Interviewer: What surface does this minibinder cover?

Designer: A helix, the loop after it and a neighbouring patch on an MmcQ/YjbR family DNA-binding protein from Pseudomonadota. Every structure and outcome here is computed, not measured.

Interviewer: The target sequence is: MMTLRHKKGITYDIFVKMALAIPGVGESTSYGTCALKVKGKLMARLKEDGQSVVLRTSWEAREQRLALYPEVFYLTGHYRSHPWILMRLNTASSSLAKPAIIHAWQQCAS

The 80-residue starting binder is: NEEEVRQKLYKLLTELNKIKREAKKSSKKKKRKKFLKQLEKIRKEIKKIIQENPELPPSIARYVVRKFKEVKKEVKKKAQ

Co-folded model of the target and the binder:
Amino acid sequence: MMTLRHKKGITYDIFVKMALAIPGVGESTSYGTCALKVKGKLMARLKEDGQSVVLRTSWEAREQRLALYPEVFYLTGHYRSHPWILMRLNTASSSLAKPAIIHAWQQCAS
Amino acid sequence: NEEEVRQKLYKLLTELNKIKREAKKSSKKKKRKKFLKQLEKIRKEIKKIIQENPELPPSIARYVVRKFKEVKKEVKKKAQ
């Protein structure tokens, strides 16, 4: 039997669990998919295909993540002019996802 | 490992952006000298990381070096 001890990626359930640990974060829906909000602001939402999460970000943090972790973070044309970043769930480790979630929360709470 | 190296570079980039923001707020000669000293320390660390990690993708090394040069240029600007 093949071990999964070194498996990359997180599930959406794991992503949500990490986000809900932050005070004020709540589950919601946005455009027909699962979403997370804080103080009425959209913090994150699940992409329609269920494979990526859209996260709020500063322009600076987005540039750095896209440059340093292109296998995890990406953009589509729709998001280029807006302060959002896409994160692939199946390649994101918890160590990459948790700081991105906290950062998204910070963008909403400030 | 490679993730640890990228995390170190991410922290250095965050520090560079902080210096850039602070330099835009002040053109005082004493502050500029302080920033240049900080930048020299960061430059040495970037060089060390790149030299010690030949497996680092060239695109990442190029990005980090480019961002360093941008911040150094901003610190060297003077108001007229």
């Amino acid at each position: 039997m093949m071990t999964l001890r070194h498996k990359k990626g997180i599930t959406y359930d794991i992503f949500v669990k990490m986000a809900l640990a932050i005070p004020g974060v709540g589950e919601s829906t946005s455009y027909g998919t699962c979403a997370l909000k804080v103080k009425g602001k959209l913090m994150a939402r699940l992409k329609e295909d269920g494979q990526s999460v859209v996260l709020r970000t500063s322009w600076e943090a987005r540039e750095q993540r896209l440059a340093l972790y292109p296998e995890v973070f990406y953009l589509t044309g729709h998001y280029r002019s807006h302060p959002w970043i896409l994160m692939r769930l199946n390649t994101a480790s918890s160590s990459l996802a948790k700081p991105a979630i906290i950062h998204a929360w910070q963008q909403c709470a400030s | 490992n490679e993730e640890e190296v990228r995390q170190k570079l991410y922290k250095l980039l965050t520090e560079l952006n902080k210096i850039k923001r602070e330099a835009k707020k002040s053109s005082k000669k004493k502050k500029r000298k302080k920033f240049l000293k900080q930048l020299e320390k960061i430059r040495k660390e970037i060089k060390k990381i790149i030299q010690e990690n030949p497996e680092l993708p060239p695109s990442i090394a190029r990005y980090v070096v480019r961002k360093f040069k941008e911040v150094k240029k901003e610190v060297k600007k003077k108001a007229q």

How do they meet?

Designer: The binder's first and third helices lie against the target's Glu60 to Glu71 stretch, and the first also reaches target Ser95. Each variant carries replacements in the template, meaning the best binder so far.

Interviewer: Would leucine 9 to valine tighten or loosen the predicted grip?

Designer: Loosen it. Binder Leu9 only grazes target Leu68, yet the variant has no reliable placement. Valine's poorer fit in helices may matter more than that contact.

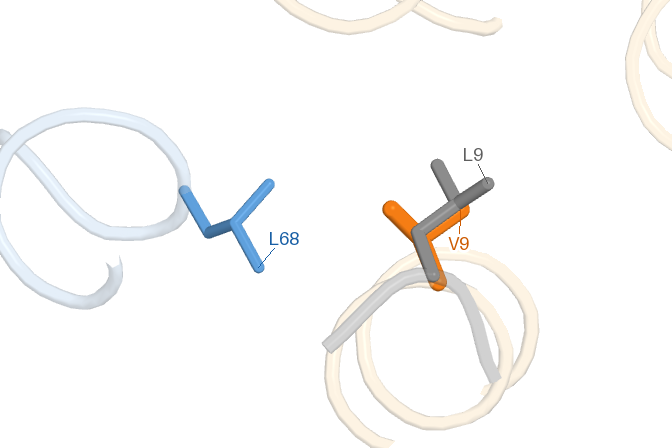
Leucine 9 to valine beside target Leu68, with the old side chain gray, the new orange and target residues blue. Throughout, dashed lines are the polar contacts of just the one model drawn; the text follows the consensus of the predictions, so the two can differ.

Interviewer: Evaluate arginine 6 to phenylalanine: better, worse or equivalent?

Designer: A far worse predicted binder. Binder Arg6 hydrogen-bonds to the target's Leu68 backbone, rests against Tyr69 and forms a salt bridge with Glu71. Phenylalanine can make neither polar link, which may be why no convincing complex emerges.

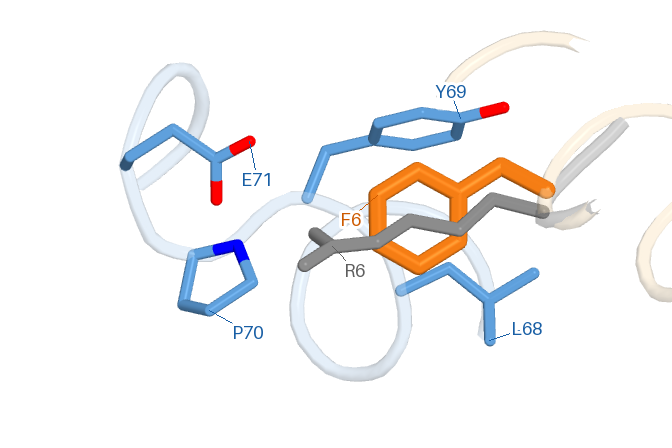
Arginine 6 to phenylalanine, overlaid on the template's pose near target Leu68, Tyr69 and Glu71.

Interviewer: With leucine 13 to glutamate and tyrosine 63 to valine, is binding stronger or weaker?

Designer: Much weaker, as modelled, with no dependable pose. Binder Leu13 touches target Gln64 and Leu68, while binder Tyr63 meets target Ala67 and hydrogen-bonds to Glu63. Either putting charge beside a leucine or removing the ring could be responsible.

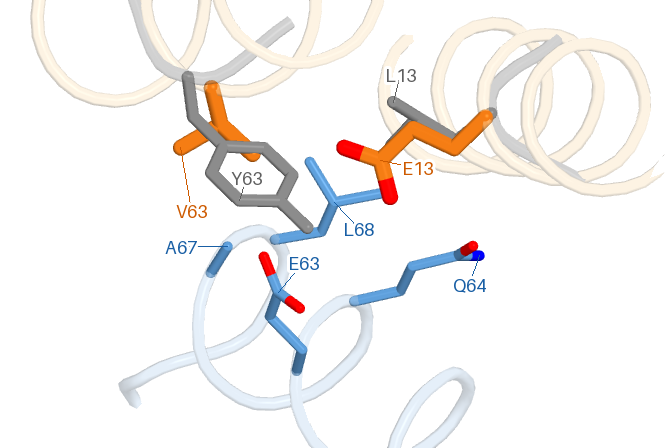
Leucine 13 to glutamate and tyrosine 63 to valine, overlaid on the template's pose near target Glu63, Gln64, Ala67 and Leu68.

Interviewer: Would one anticipate weaker binding from tyrosine 10 to histidine with tyrosine 63 to phenylalanine?

Designer: No, better binding is predicted, and this becomes the template. Binder His10 keeps target Arg65 and Leu68 but trades Gln64 for packing and a hydrogen bond with Tyr69. Binder Phe63 loses the hydrogen bond to target Glu63 and adds contact with Gln64. Elsewhere, binder Glu3 and Gln7 reach target Leu96, Gln7 bonds to the target's Ser95 backbone, and binder Asn17 loses its bond to target Gln64. Neither replacement can take sole credit.

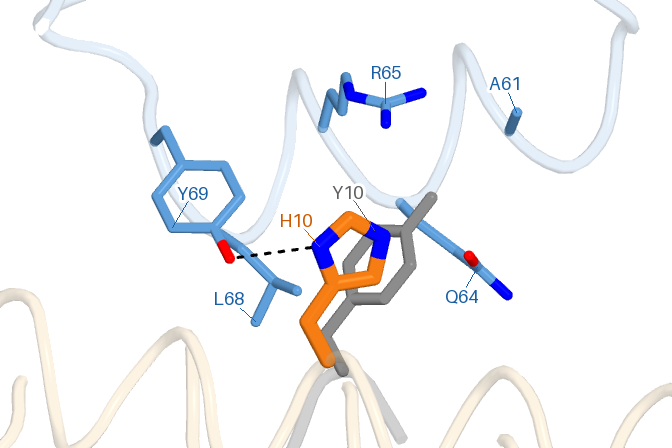
Tyrosine 10 to histidine among target Gln64, Arg65, Leu68 and Tyr69.

Interviewer: Would leucine 13 to valine with lysine 77 to arginine tighten or loosen the grip?

Designer: Loosen it, by prediction. Binder Val13 still reaches target Gln64 but misses Leu68. The links to target Ser95's backbone and Leu96 go too, though binder Thr14 gains a bond to Gln64. Binder position 77 has no lasting contact either way, so the shorter valine is the likelier cause.

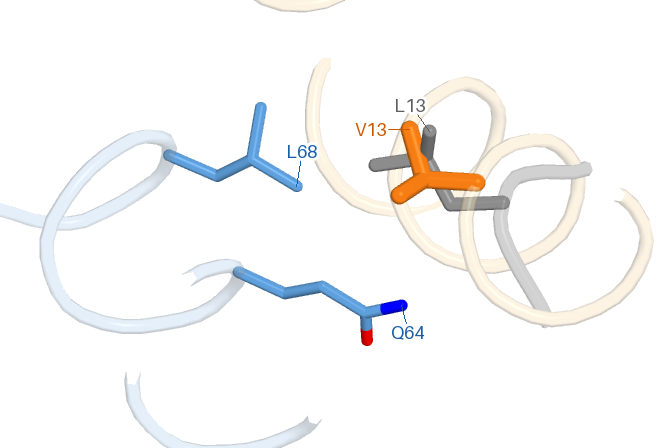
Leucine 13 to valine beside target Gln64 and Leu68.

Interviewer: How does histidine 10 to phenylalanine rate: better, worse or equivalent?

Designer: A better predicted binder, and the new template. Binder Phe10 gives up target Tyr69 and lies against Gln64, Arg65 and Leu68. The backbones of binder Arg6 and Gln7 now hydrogen-bond to that tyrosine, and binder Asn17 regains target Gln64, although packing against Leu96 disappears. A nonpolar ring plausibly suits the leucine and the carbon stems of its neighbours.

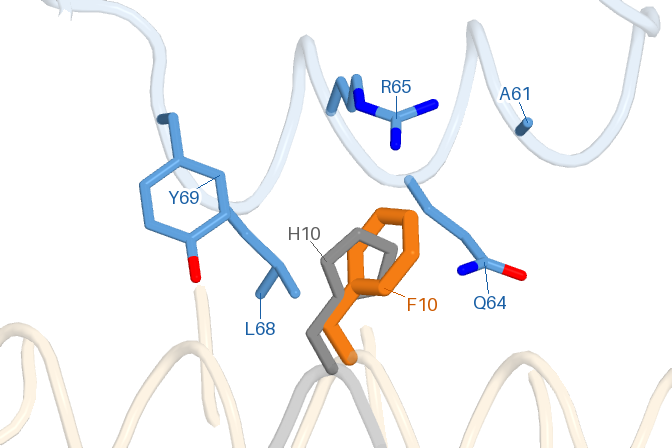
Histidine 10 to phenylalanine among target Gln64, Arg65, Leu68 and Tyr69.

Interviewer: Pick the word for lysine 20 to arginine with isoleucine 60 to glutamine: stronger or weaker?

Designer: Weaker, as computed. Binder position 20 has no steady partner before or after. Binder Gln60 keeps isoleucine's contact with target Leu68 and adds a hydrogen bond to its backbone, so the contacts don't explain the decline.

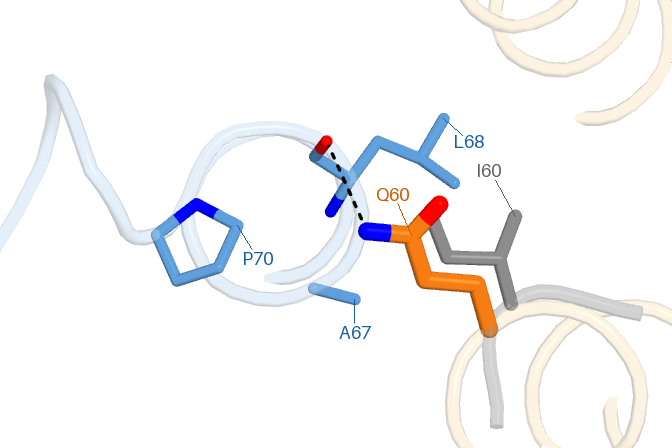
Isoleucine 60 to glutamine near target Ala67, Leu68 and Pro70.

Interviewer: Would one expect phenylalanine 10 to glutamine to bind less well than the template?

Designer: Yes, weaker binding is expected. Binder Gln10 touches target Leu68 and hydrogen-bonds to Tyr69, but leaves Gln64 and Arg65. The binder's backbone bonds to Tyr69 vanish, as does its Gln7 bond to target Ser95. The new polar link apparently cannot make up for the ring's broad coverage.

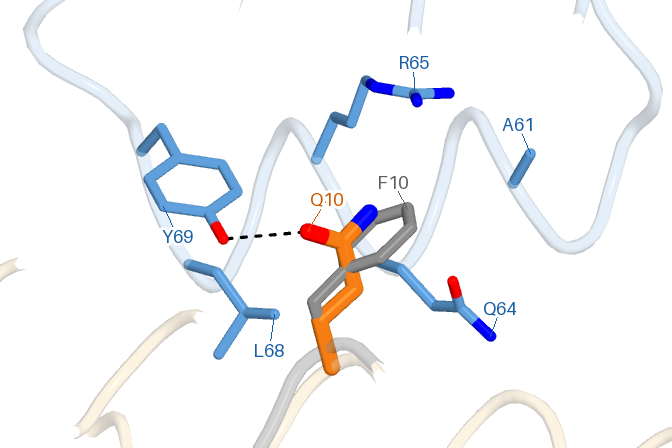
Phenylalanine 10 to glutamine among target Gln64, Arg65, Leu68 and Tyr69.

Interviewer: Does arginine 6 to glutamate tighten or loosen the modelled grip?

Designer: It loosens it greatly, leaving no trustworthy pose. Binder Arg6 engages target Leu68, Tyr69 and Glu71, and glutamate would bring a like charge toward Glu71. Since uncharged phenylalanine also fares badly, losing arginine's own interactions probably matters beyond any repulsion.

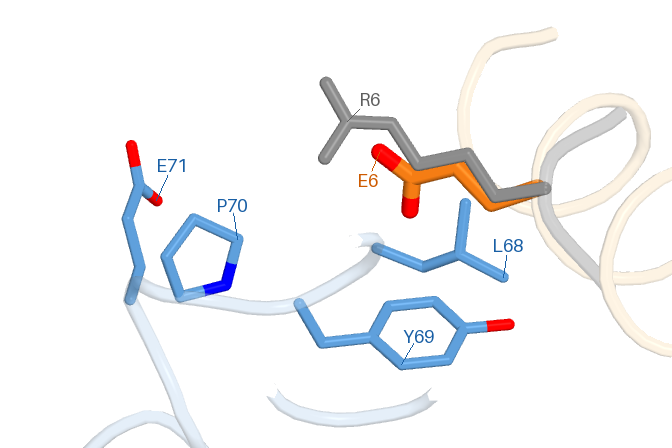
Arginine 6 to glutamate, overlaid on the template's pose near target Leu68, Tyr69 and Glu71.

Interviewer: Evaluate lysine 24 to leucine with glutamine 51 to lysine: better, worse or equivalent?

Designer: Better in the prediction, so both carry forward. Neither binder position holds a target contact before or after. Binder Phe63 gains packing against target Leu68, but how either replacement helps is unclear.

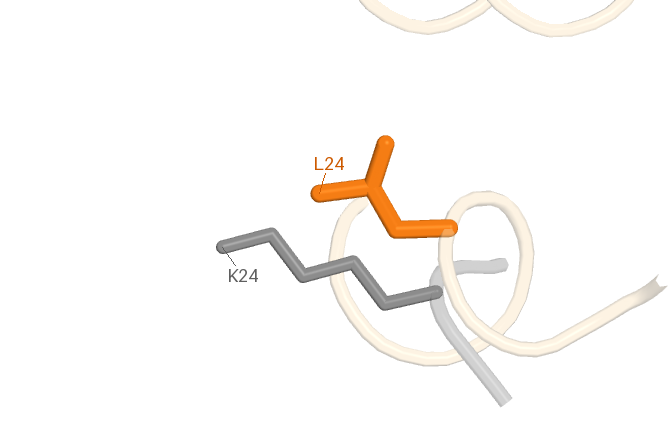
Lysine 24 to leucine, with no target residue close enough to draw.

Interviewer: For asparagine 17 to tyrosine, is predicted binding stronger or weaker?

Designer: Weaker. Binder Asn17 touches target Glu60 and hydrogen-bonds to Gln64, whereas tyrosine only leans on both. Binder Thr14 also loses its bond to Gln64, and binder Arg21 its salt bridge with Glu60. The bulky ring seems to disturb a polar network.

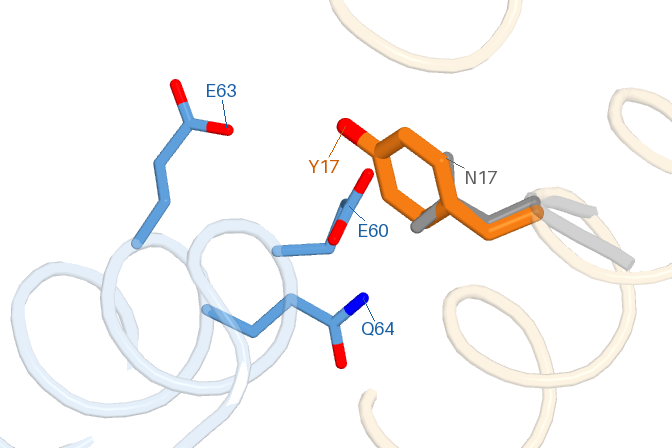
Asparagine 17 to tyrosine near target Glu60, Glu63 and Gln64.

Interviewer: Would one anticipate poorer binding from glutamine 7 to asparagine?

Designer: No, better binding is anticipated, and this becomes the template. Binder Asn7 drops the bond to the target's Ser95 backbone, but adds a side-chain hydrogen bond to Tyr69 alongside the existing backbone one. Binder Phe10 now touches that tyrosine too. The shorter amide appears well placed for it.

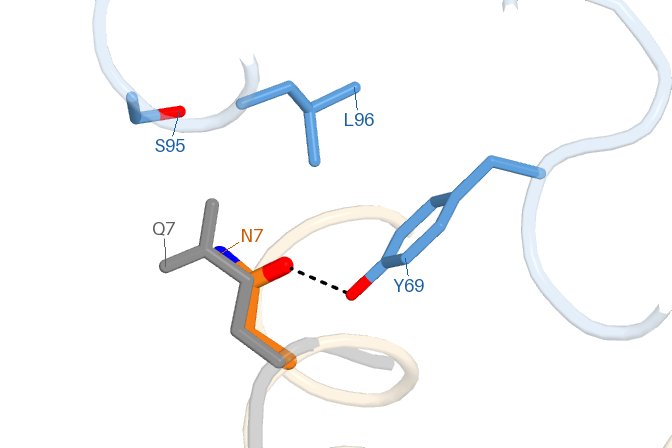
Glutamine 7 to asparagine near target Tyr69, Ser95 and Leu96.

Interviewer: Would lysine 20 to arginine alone tighten or loosen the predicted grip?

Designer: Neither, likely, so the template stays. In this template binder Lys20 has a salt bridge with target Glu60, while arginine makes no persistent contact. That bridge seems dispensable.

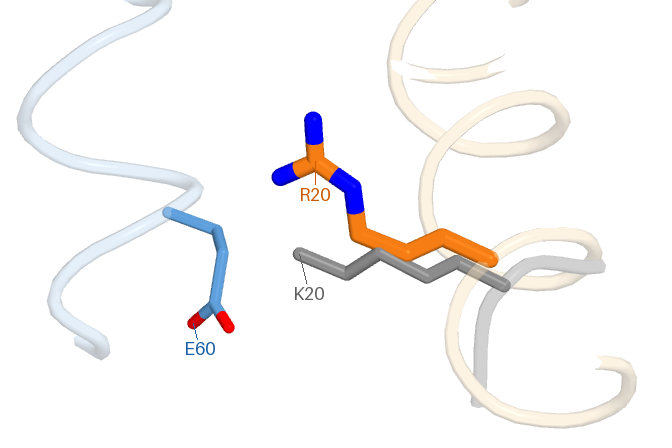
Lysine 20 to arginine near target Glu60.

Interviewer: Is isoleucine 60 to leucine with lysine 67 to phenylalanine better, worse or equivalent?

Designer: A far worse binder, as modelled, and its placement is uncertain. Binder Ile60 rests on target Leu68, and binder Lys67 pairs with target Glu63. Phenylalanine cannot form that salt bridge, a plausible cause, though leucine's different branching may contribute.

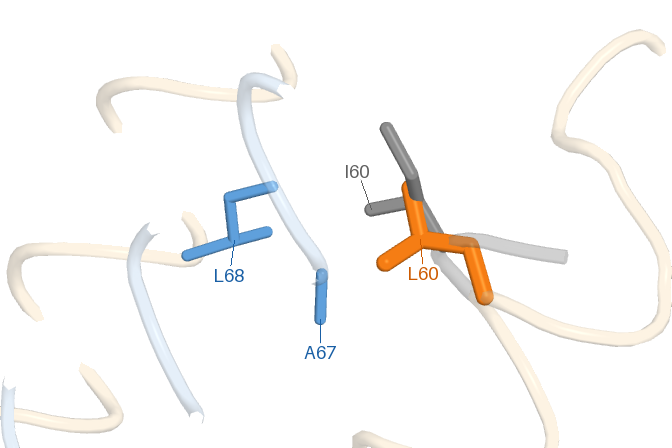
Isoleucine 60 to leucine beside target Ala67 and Leu68.

Interviewer: Stronger or weaker for proline 58 to lysine with isoleucine 60 to glutamine?

Designer: Neither; predicted binding is about equal, and the template stands. Binder position 58 has no regular partner either way, and Gln60 again adds a bond to the target's Leu68 backbone while keeping the packing. Both replacements in the earlier weaker pairing, Arg20 and Gln60, now appear in neutral variants, so their effects may depend on context.

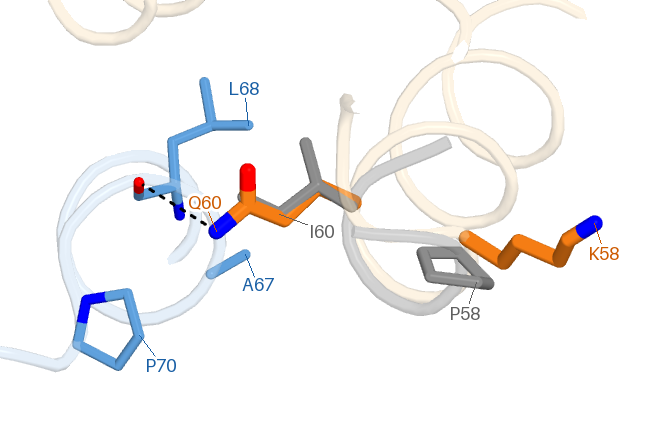
Proline 58 to lysine and isoleucine 60 to glutamine, with target Ala67, Leu68 and Pro70.

Interviewer: Should asparagine 7 to serine bind less well than the template?

Designer: Yes, weaker binding is predicted. Binder Ser7 keeps the backbone bond to target Tyr69 but lacks the side-chain one. Binder Arg6 loses its backbone bond to that tyrosine, Phe10 its packing there, and Glu3 its contact with target Leu96. Serine may be too short where glutamine is too long.

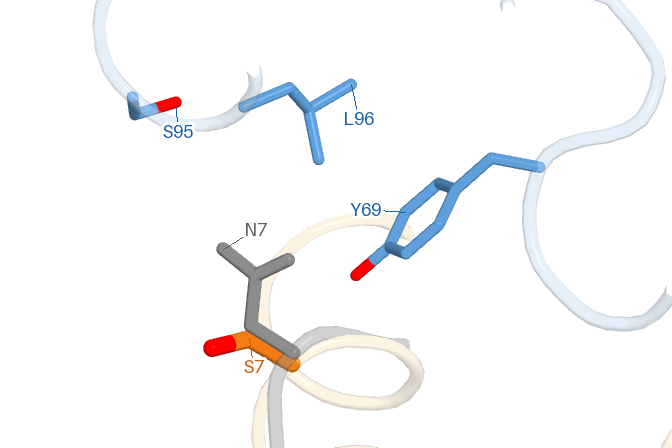
Asparagine 7 to serine near target Tyr69, Ser95 and Leu96.

Interviewer: Would leucine 16 to isoleucine tighten or loosen the computed grip?

Designer: Probably neither, so leucine stays. Neither side chain steadily touches the target, and the replacement preserves size and hydrophobicity.

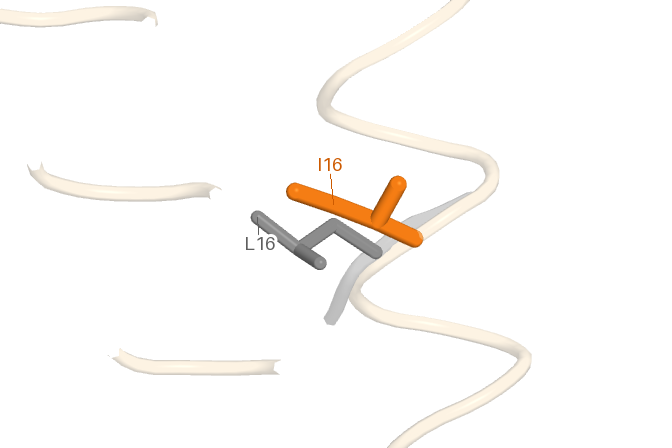
Leucine 16 to isoleucine, with no target residue close enough to draw.

Interviewer: Evaluate phenylalanine 10 to leucine with leucine 13 to phenylalanine: better, worse or equivalent?

Designer: A far worse predicted binder, with no credible docked arrangement. Binder Phe10 spans target Gln64, Arg65, Leu68 and Tyr69, and binder Leu13 shares Gln64 and Leu68. Swapping them may underfill one site and crowd the other, but the effects cannot be separated.

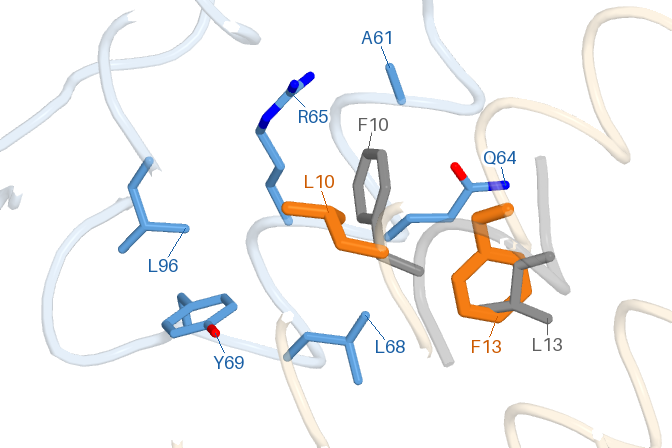
Phenylalanine 10 to leucine and leucine 13 to phenylalanine among target Gln64, Arg65, Leu68 and Tyr69.

Interviewer: Which design is best overall?

Designer: The template carrying Asn7, Phe10, Leu24, Lys51 and Phe63. It is predicted to bind far better than the start, with a confidently modelled interface. Its sequence is: NEEEVRNKLFKLLTELNKIKREALKSSKKKKRKKFLKQLEKIRKEIKKIIKENPELPPSIARFVVRKFKEVKKEVKKKAQ

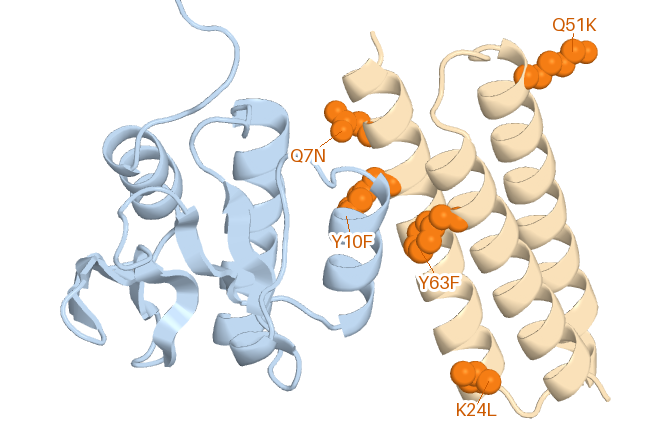
The whole final complex, with the target pale blue, the binder pale orange and side chains that differ from the start as orange spheres.

Interviewer: What does this target want from a binder?

Designer: The predictions favor nonpolar cover around target Leu68, from binder Phe10, Leu13, Ile60 and Phe63, with the clearest evidence for the ring at 10. Around that core they favor fitted polar groups: arginine at 6 for the target's Leu68 backbone and Glu71, asparagine at 7 for Tyr69, and a compact amide at 17 for Gln64. Binder Lys67 opposite target Glu63 looks worth keeping, though no variant isolates it.

They disfavor removing binder Arg6, glutamine at 10, serine at 7, a bulky ring at 17 and valine at 9. Every variant that alters Leu13 also fares worse, although each carries a second replacement. An added hydrogen bond is no guarantee of better predicted binding, especially when it costs packing.